# Fitting a nanobody to a HicB-family protein

Acidic side chains are costly to bury unless they find polar partners, while hydrophobic ones favor being covered. This site sets the two side by side on a largely helical surface, so a binder has to accommodate both. The target is a predicted nuclease of the RNase H fold, HicB family, from Ruminococcus, or possibly one domain of it.

Target sequence: MAKYAYPAIFKAEKSGYSVSFPDISGCFTQGDTLEEAKDNSKDALCLMLYDIEEKGEAIPEVSKLKEIQAKCKDIACIINCDTSEYRSHFKKLGLH

Starting nanobody: EVQLVESGGGLVQAGGSLRLSCVASGITSGLLYMAWYRQPPGNERDWVATIGIRRTSYADSVKGRFTVSRDNAKNTLYLQMNSLEPEDTATYYCWDLLHQIWGQGTLVTVSS

All structures and binding changes here come from computation, and none has been checked by experiment. Numbering runs sequentially along each chain, not by an antibody scheme. Replacements are always in the binder, and each step builds on the best design so far, called the working design.

## Step 1: S29->T/R55->E/A59->H

Carrying S29->T/R55->E/A59->H, the binder is predicted to bind worse than the starting design, which stays. In CDR2, R55 forms salt bridges with target E36 and D39, whereas E55 puts a negative charge beside D39. Binder positions 29 and 59 only graze the target before and after. Repulsion is the likely cause, though no replacement is tested alone.

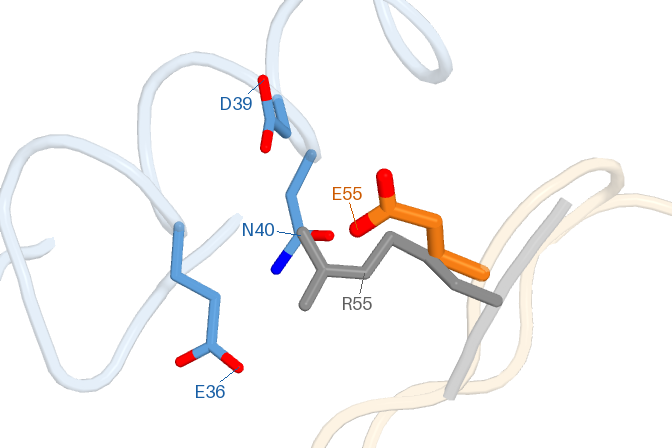
R55->E near target E36, D39 and N40, with the old side chain gray, the new one orange and the target blue. These views use one predicted model apiece and draw its polar contacts as dashes; the text goes by what most predictions agree on, which may be fewer bonds.

## Step 2: R54->K

With R54->K, predicted binding stays put, as does the working design. In CDR2, R54 pairs with target D39 and D43, while lysine gives up those salt bridges and rests against target Y86 and H89. The bridges apparently add little net benefit, perhaps because exposed charges are already well satisfied by water.

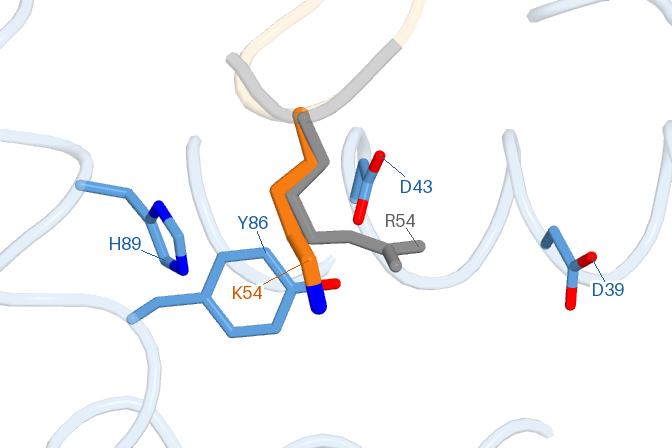
R54->K with target D39, D43, Y86 and H89.

## Step 3: R54->F

Against the working design, the R54->F variant is predicted to bind tighter, and it takes over. The ring lies among target K42, D43, C46, E85, Y86 and H89, and the binder backbone at 53 to 55 hydrogen-bonds to target D43. Salt bridges from binder R54, R55 and K63 disappear. Filling this hollow seems to matter more, with the backbone supplying the acid's polar partners.

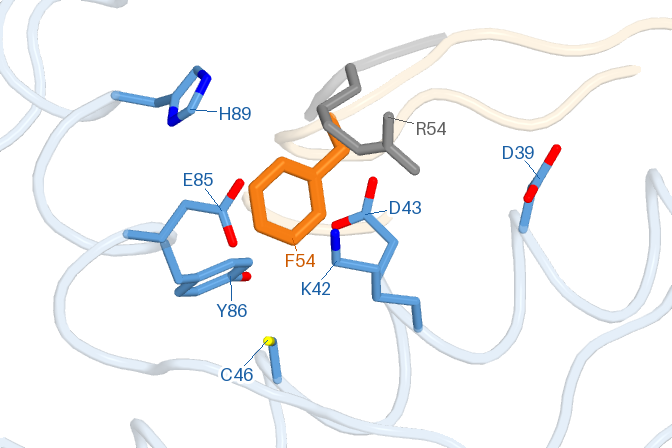
R54->F among target D39, K42, D43, C46, E85, Y86 and H89.

## Step 4: S29->R/R55->T/S57->Q

Carrying S29->R/R55->T/S57->Q, the binder is expected to bind better and becomes the working design. In CDR1, where serine hardly reaches the target, R29 meets target Y50 and E54 and forms a salt bridge with D51. Binder T55 adds a side-chain hydrogen bond to target D43, and Q57 keeps serine's bond to target N40 while reaching E36. Any of these could contribute.

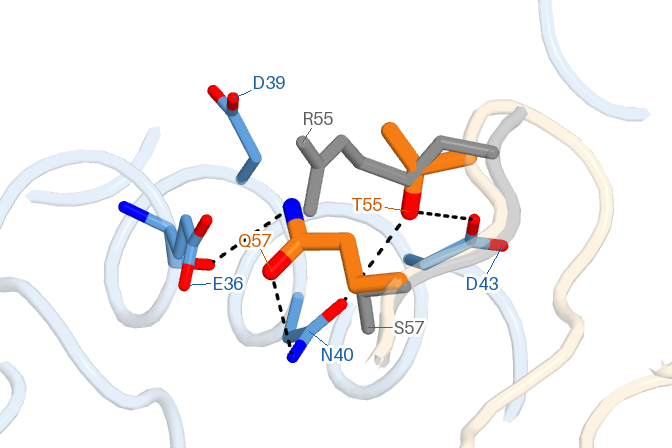
R55->T/S57->Q beside target E36, D39, N40 and D43.

## Step 5: R29->M

With R29->M, predicted binding goes down, so arginine stays. Methionine still lies against target Y50 but loses D51 and E54, and binder L97 slips off target M48. A nonpolar chain may be a poor match for this acidic edge.

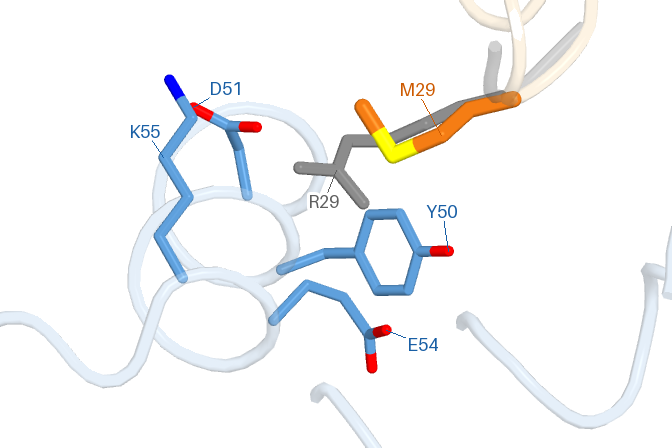
R29->M near target Y50, D51, E54 and K55.

## Step 6: Q57->T

The Q57->T variant and the working design are predicted to bind about the same, and glutamine is kept. Threonine still hydrogen-bonds to target N40 but falls short of E36, and binder T55 loses its own bond to N40. Glutamine's extra reach in CDR2 looks dispensable.

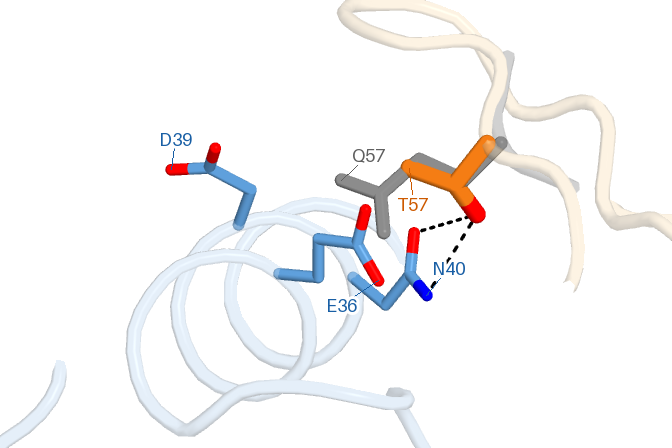
Q57->T beside target E36, D39 and N40.

## Step 7: T55->V/L97->A

Carrying T55->V/L97->A, the binder is predicted to bind much like the working design, which stands. Valine has threonine's shape without its hydroxyl, so it loses the side-chain hydrogen bonds to target N40 and D43 but keeps the backbone bond to D43. In CDR3, alanine gives up most of leucine's contact with target A44, L47 and M48. Neither loss seems critical, unless the replacements offset each other.

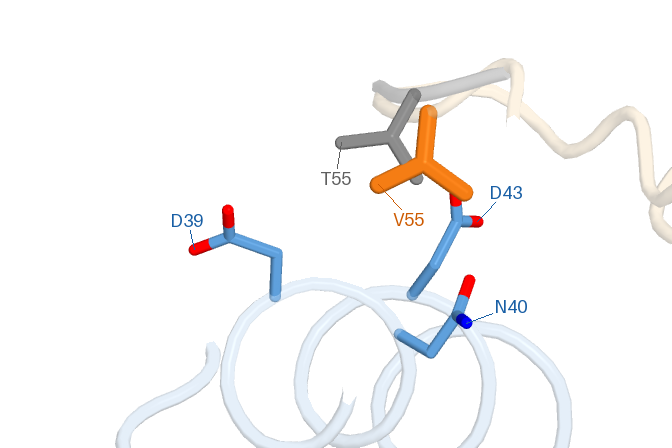
T55->V with target D39, N40 and D43.

## Step 8: F54->E

With F54->E, predicted binding falls sharply, and phenylalanine stays. Glutamate hydrogen-bonds to target H89 and keeps the backbone bond to D43, but abandons the rest of the hollow. Binder R29 and L32 also lose their packing against target Y50. Lost surface and a negative charge near target D43 and E85 probably both hurt.

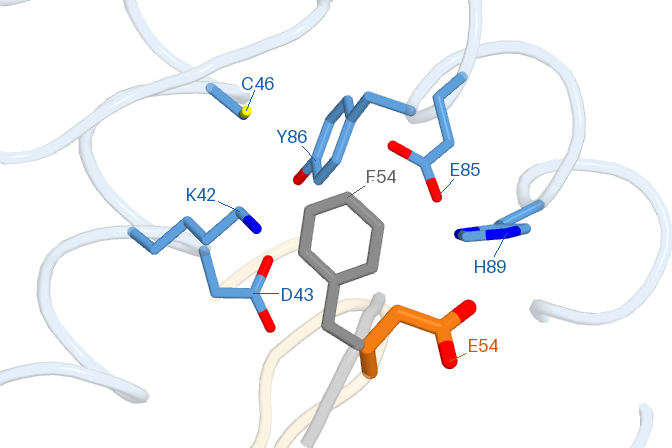
F54->E among target K42, D43, C46, E85, Y86 and H89.

## Step 9: G52->E/I53->P

Against the working design, the G52->E/I53->P variant is predicted to bind far more weakly and is dropped. Beforehand, binder G52 sits near target D43, while I53 bonds to D43 through its backbone and touches target Y86, H89 and F90. The variant cannot be placed reliably, so its contacts are unknown. Glutamate could crowd and repel D43, and proline has no backbone NH to offer it.

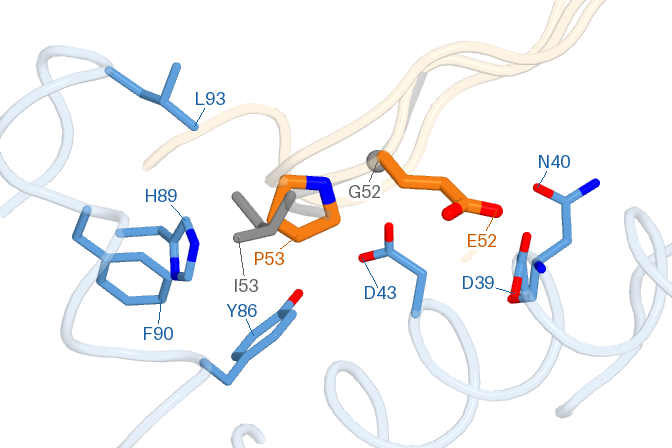
G52->E/I53->P laid onto the earlier design's pose, with target D39, N40, D43, Y86, H89, F90 and L93.

## Step 10: T55->N/A59->V/L98->F

Carrying T55->N/A59->V/L98->F, the binder is expected to bind worse, and the working design stands. Asparagine keeps threonine's bonds to target D43 and trades the one to N40 for the backbone of D39. Binder position 59 still only brushes target D32, and F98 in CDR3 meets target L47 and D51 as leucine does. These similar contacts do not explain the decline.

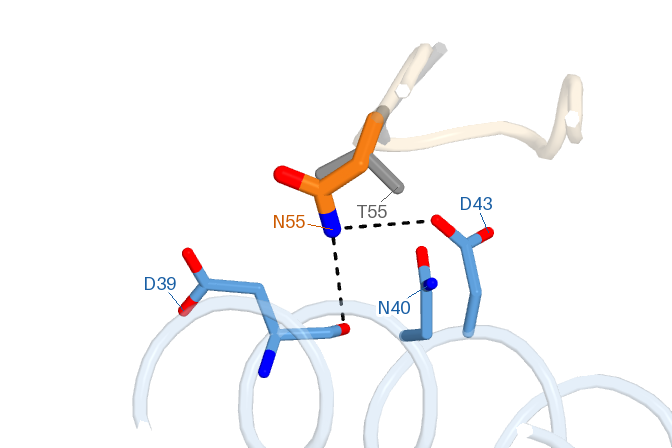
T55->N beside target D39, N40 and D43.

## Step 11: L32->F/Y33->N

With L32->F/Y33->N, predicted binding goes up, giving a new working design. In CDR1, F32 covers the same hydrophobic patch as leucine: target L47, Y50, F90 and L95. The smaller N33 loses tyrosine's hydrogen bond to target T29 and only skims D43, A44 and L47. Binder R29 gains a hydrogen bond to target Y50 and a backbone pairing with H96. The loop may settle better, but neither replacement can be credited alone.

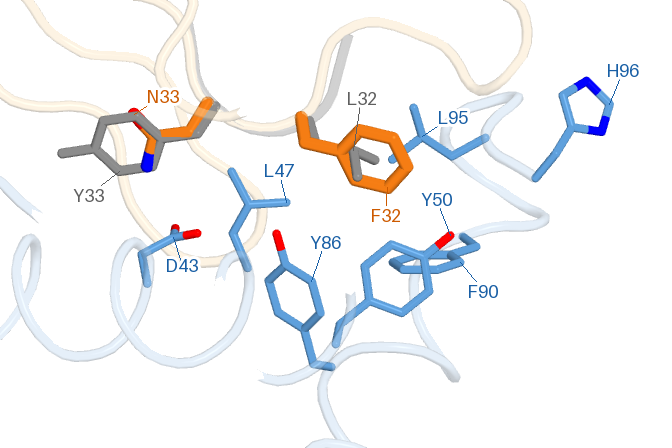
L32->F/Y33->N with target D43, L47, Y50, Y86, F90, L95 and H96.

## Step 12: N33->Y/I53->L

The N33->Y/I53->L variant is predicted to bind more weakly than the working design and is set aside. Tyrosine regains its bond to target T29, while leucine at 53 leaves target H89 and picks up F90 and L95. Binder F54 loses touch with target C46 and E85. Either replacement might be unseating that ring.

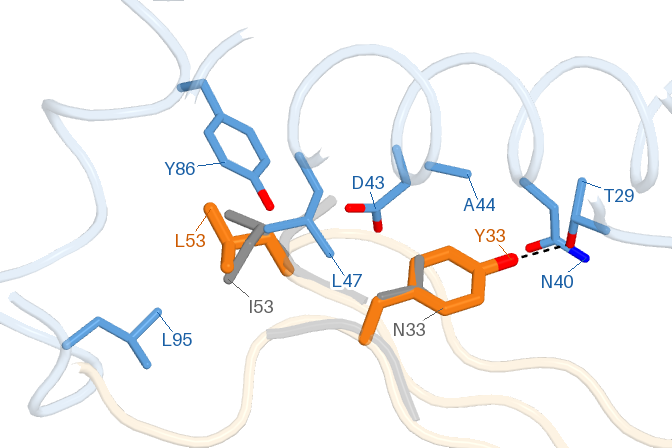
N33->Y/I53->L with target T29, N40, D43, A44, L47, Y86 and L95.

## Step 13: Q100->Y

Carrying Q100->Y, the binder is predicted to bind far worse, so glutamine stays. In CDR3, Q100 rests on target G26 and hydrogen-bonds to its backbone, whereas tyrosine only grazes target M48. The whole binder shifts, separating its R29 from target D51 and its F54 from target E85. The ring may be too bulky to take glutamine's place against this loop.

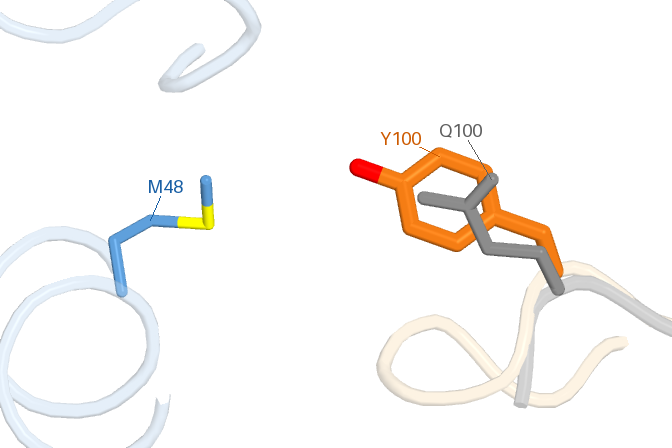
Q100->Y near target M48, with the old binder laid onto the new pose.

## Step 14: R29->E

With R29->E, predicted binding holds roughly steady, and arginine is retained. Glutamate gives up the bonds to target Y50, D51 and H96, making only slight contact with L95 and H96. The salt bridge is therefore probably not essential. The contacts leave unclear why methionine fares worse, though that replacement is made in an earlier design.

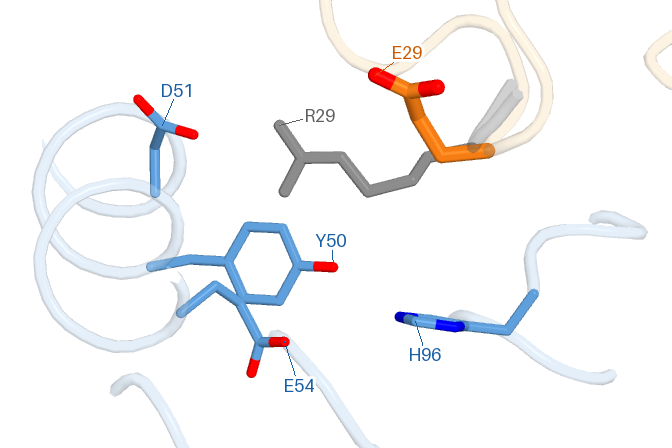
R29->E near target Y50, D51, E54 and H96.

## Step 15: F54->D

Against the working design, the F54->D variant is predicted to bind far more weakly and is discarded. Aspartate retains only target H89 from the ring's surroundings, and binder positions 54 and 55 both lose their backbone bonds to target D43. As with glutamate, an acid seems to leave the hollow unfilled while adding unfavorable charge.

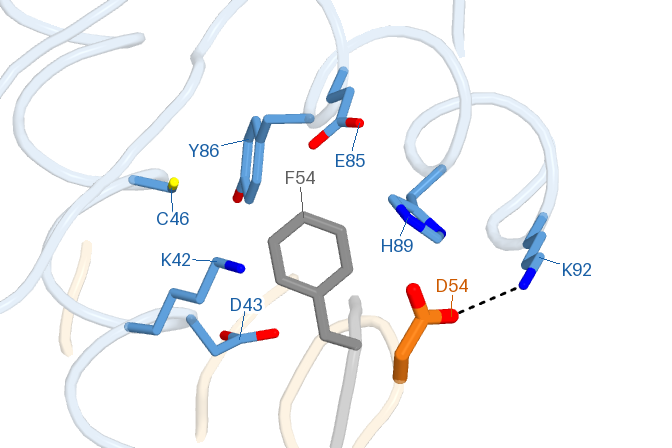
F54->D among target K42, D43, C46, E85, Y86, H89 and K92.

## Step 16: R29->T/F32->L/Q57->S

Carrying R29->T/F32->L/Q57->S, the binder is expected to bind like the working design, which is kept. T29 has none of arginine's lasting contacts, L32 covers the same patch as phenylalanine, and S57 hydrogen-bonds to target N40 but leaves E36. These positions appear tolerant, although compensation among the replacements is possible.

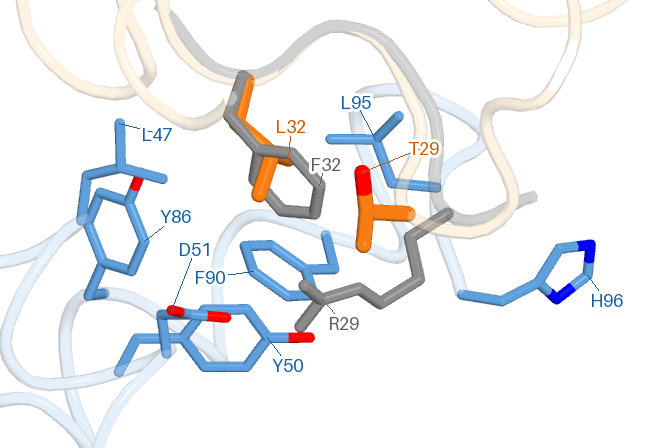
R29->T/F32->L with target L47, Y50, D51, Y86, F90, L95 and H96.

## The final design

The best design comes from step 11 and carries S29->R/L32->F/Y33->N/R54->F/R55->T/S57->Q. It is predicted to bind far better than the start, with a confidently modelled interface.

Final sequence: EVQLVESGGGLVQAGGSLRLSCVASGITRGLFNMAWYRQPPGNERDWVATIGIFTTQYADSVKGRFTVSRDNAKNTLYLQMNSLEPEDTATYYCWDLLHQIWGQGTLVTVSS

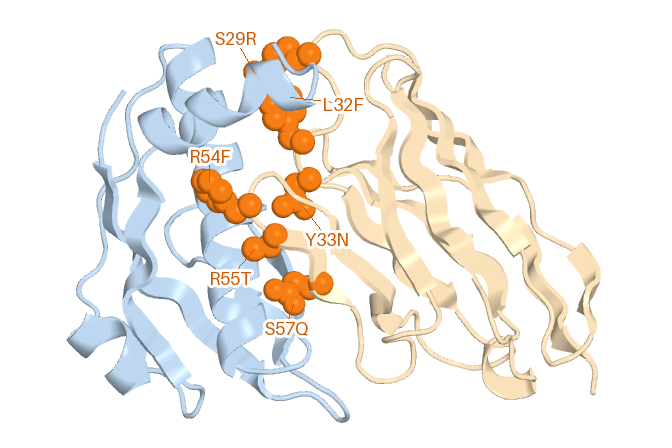
The final complex, with the target pale blue, the binder pale orange and side chains that differ from the start as orange spheres.

## What this target wants from a binder

The predictions most clearly favor phenylalanine at binder position 54, filling the hollow between target C46, Y86 and H89. Basic residues do less well there, and acids do far worse. Around it, they favor keeping G52 and I53, with the CDR2 backbone free to bond to target D43, and a compact, uncharged residue such as threonine or valine at 55.

Elsewhere, the favored designs have leucine or phenylalanine at binder position 32, over target L47, Y50, F90 and L95, and glutamine at 100, against the backbone of target G26. Asparagine at 33 accompanies the best results but is never tested alone. Binder positions 29 and 57 accept several polar residues.

The predictions argue against methionine at 29, tyrosine at 100 and, more tentatively, acids at 52 or 55 and proline at 53. On this acidic surface, they favor close fit and backbone hydrogen bonds over simply adding salt bridges.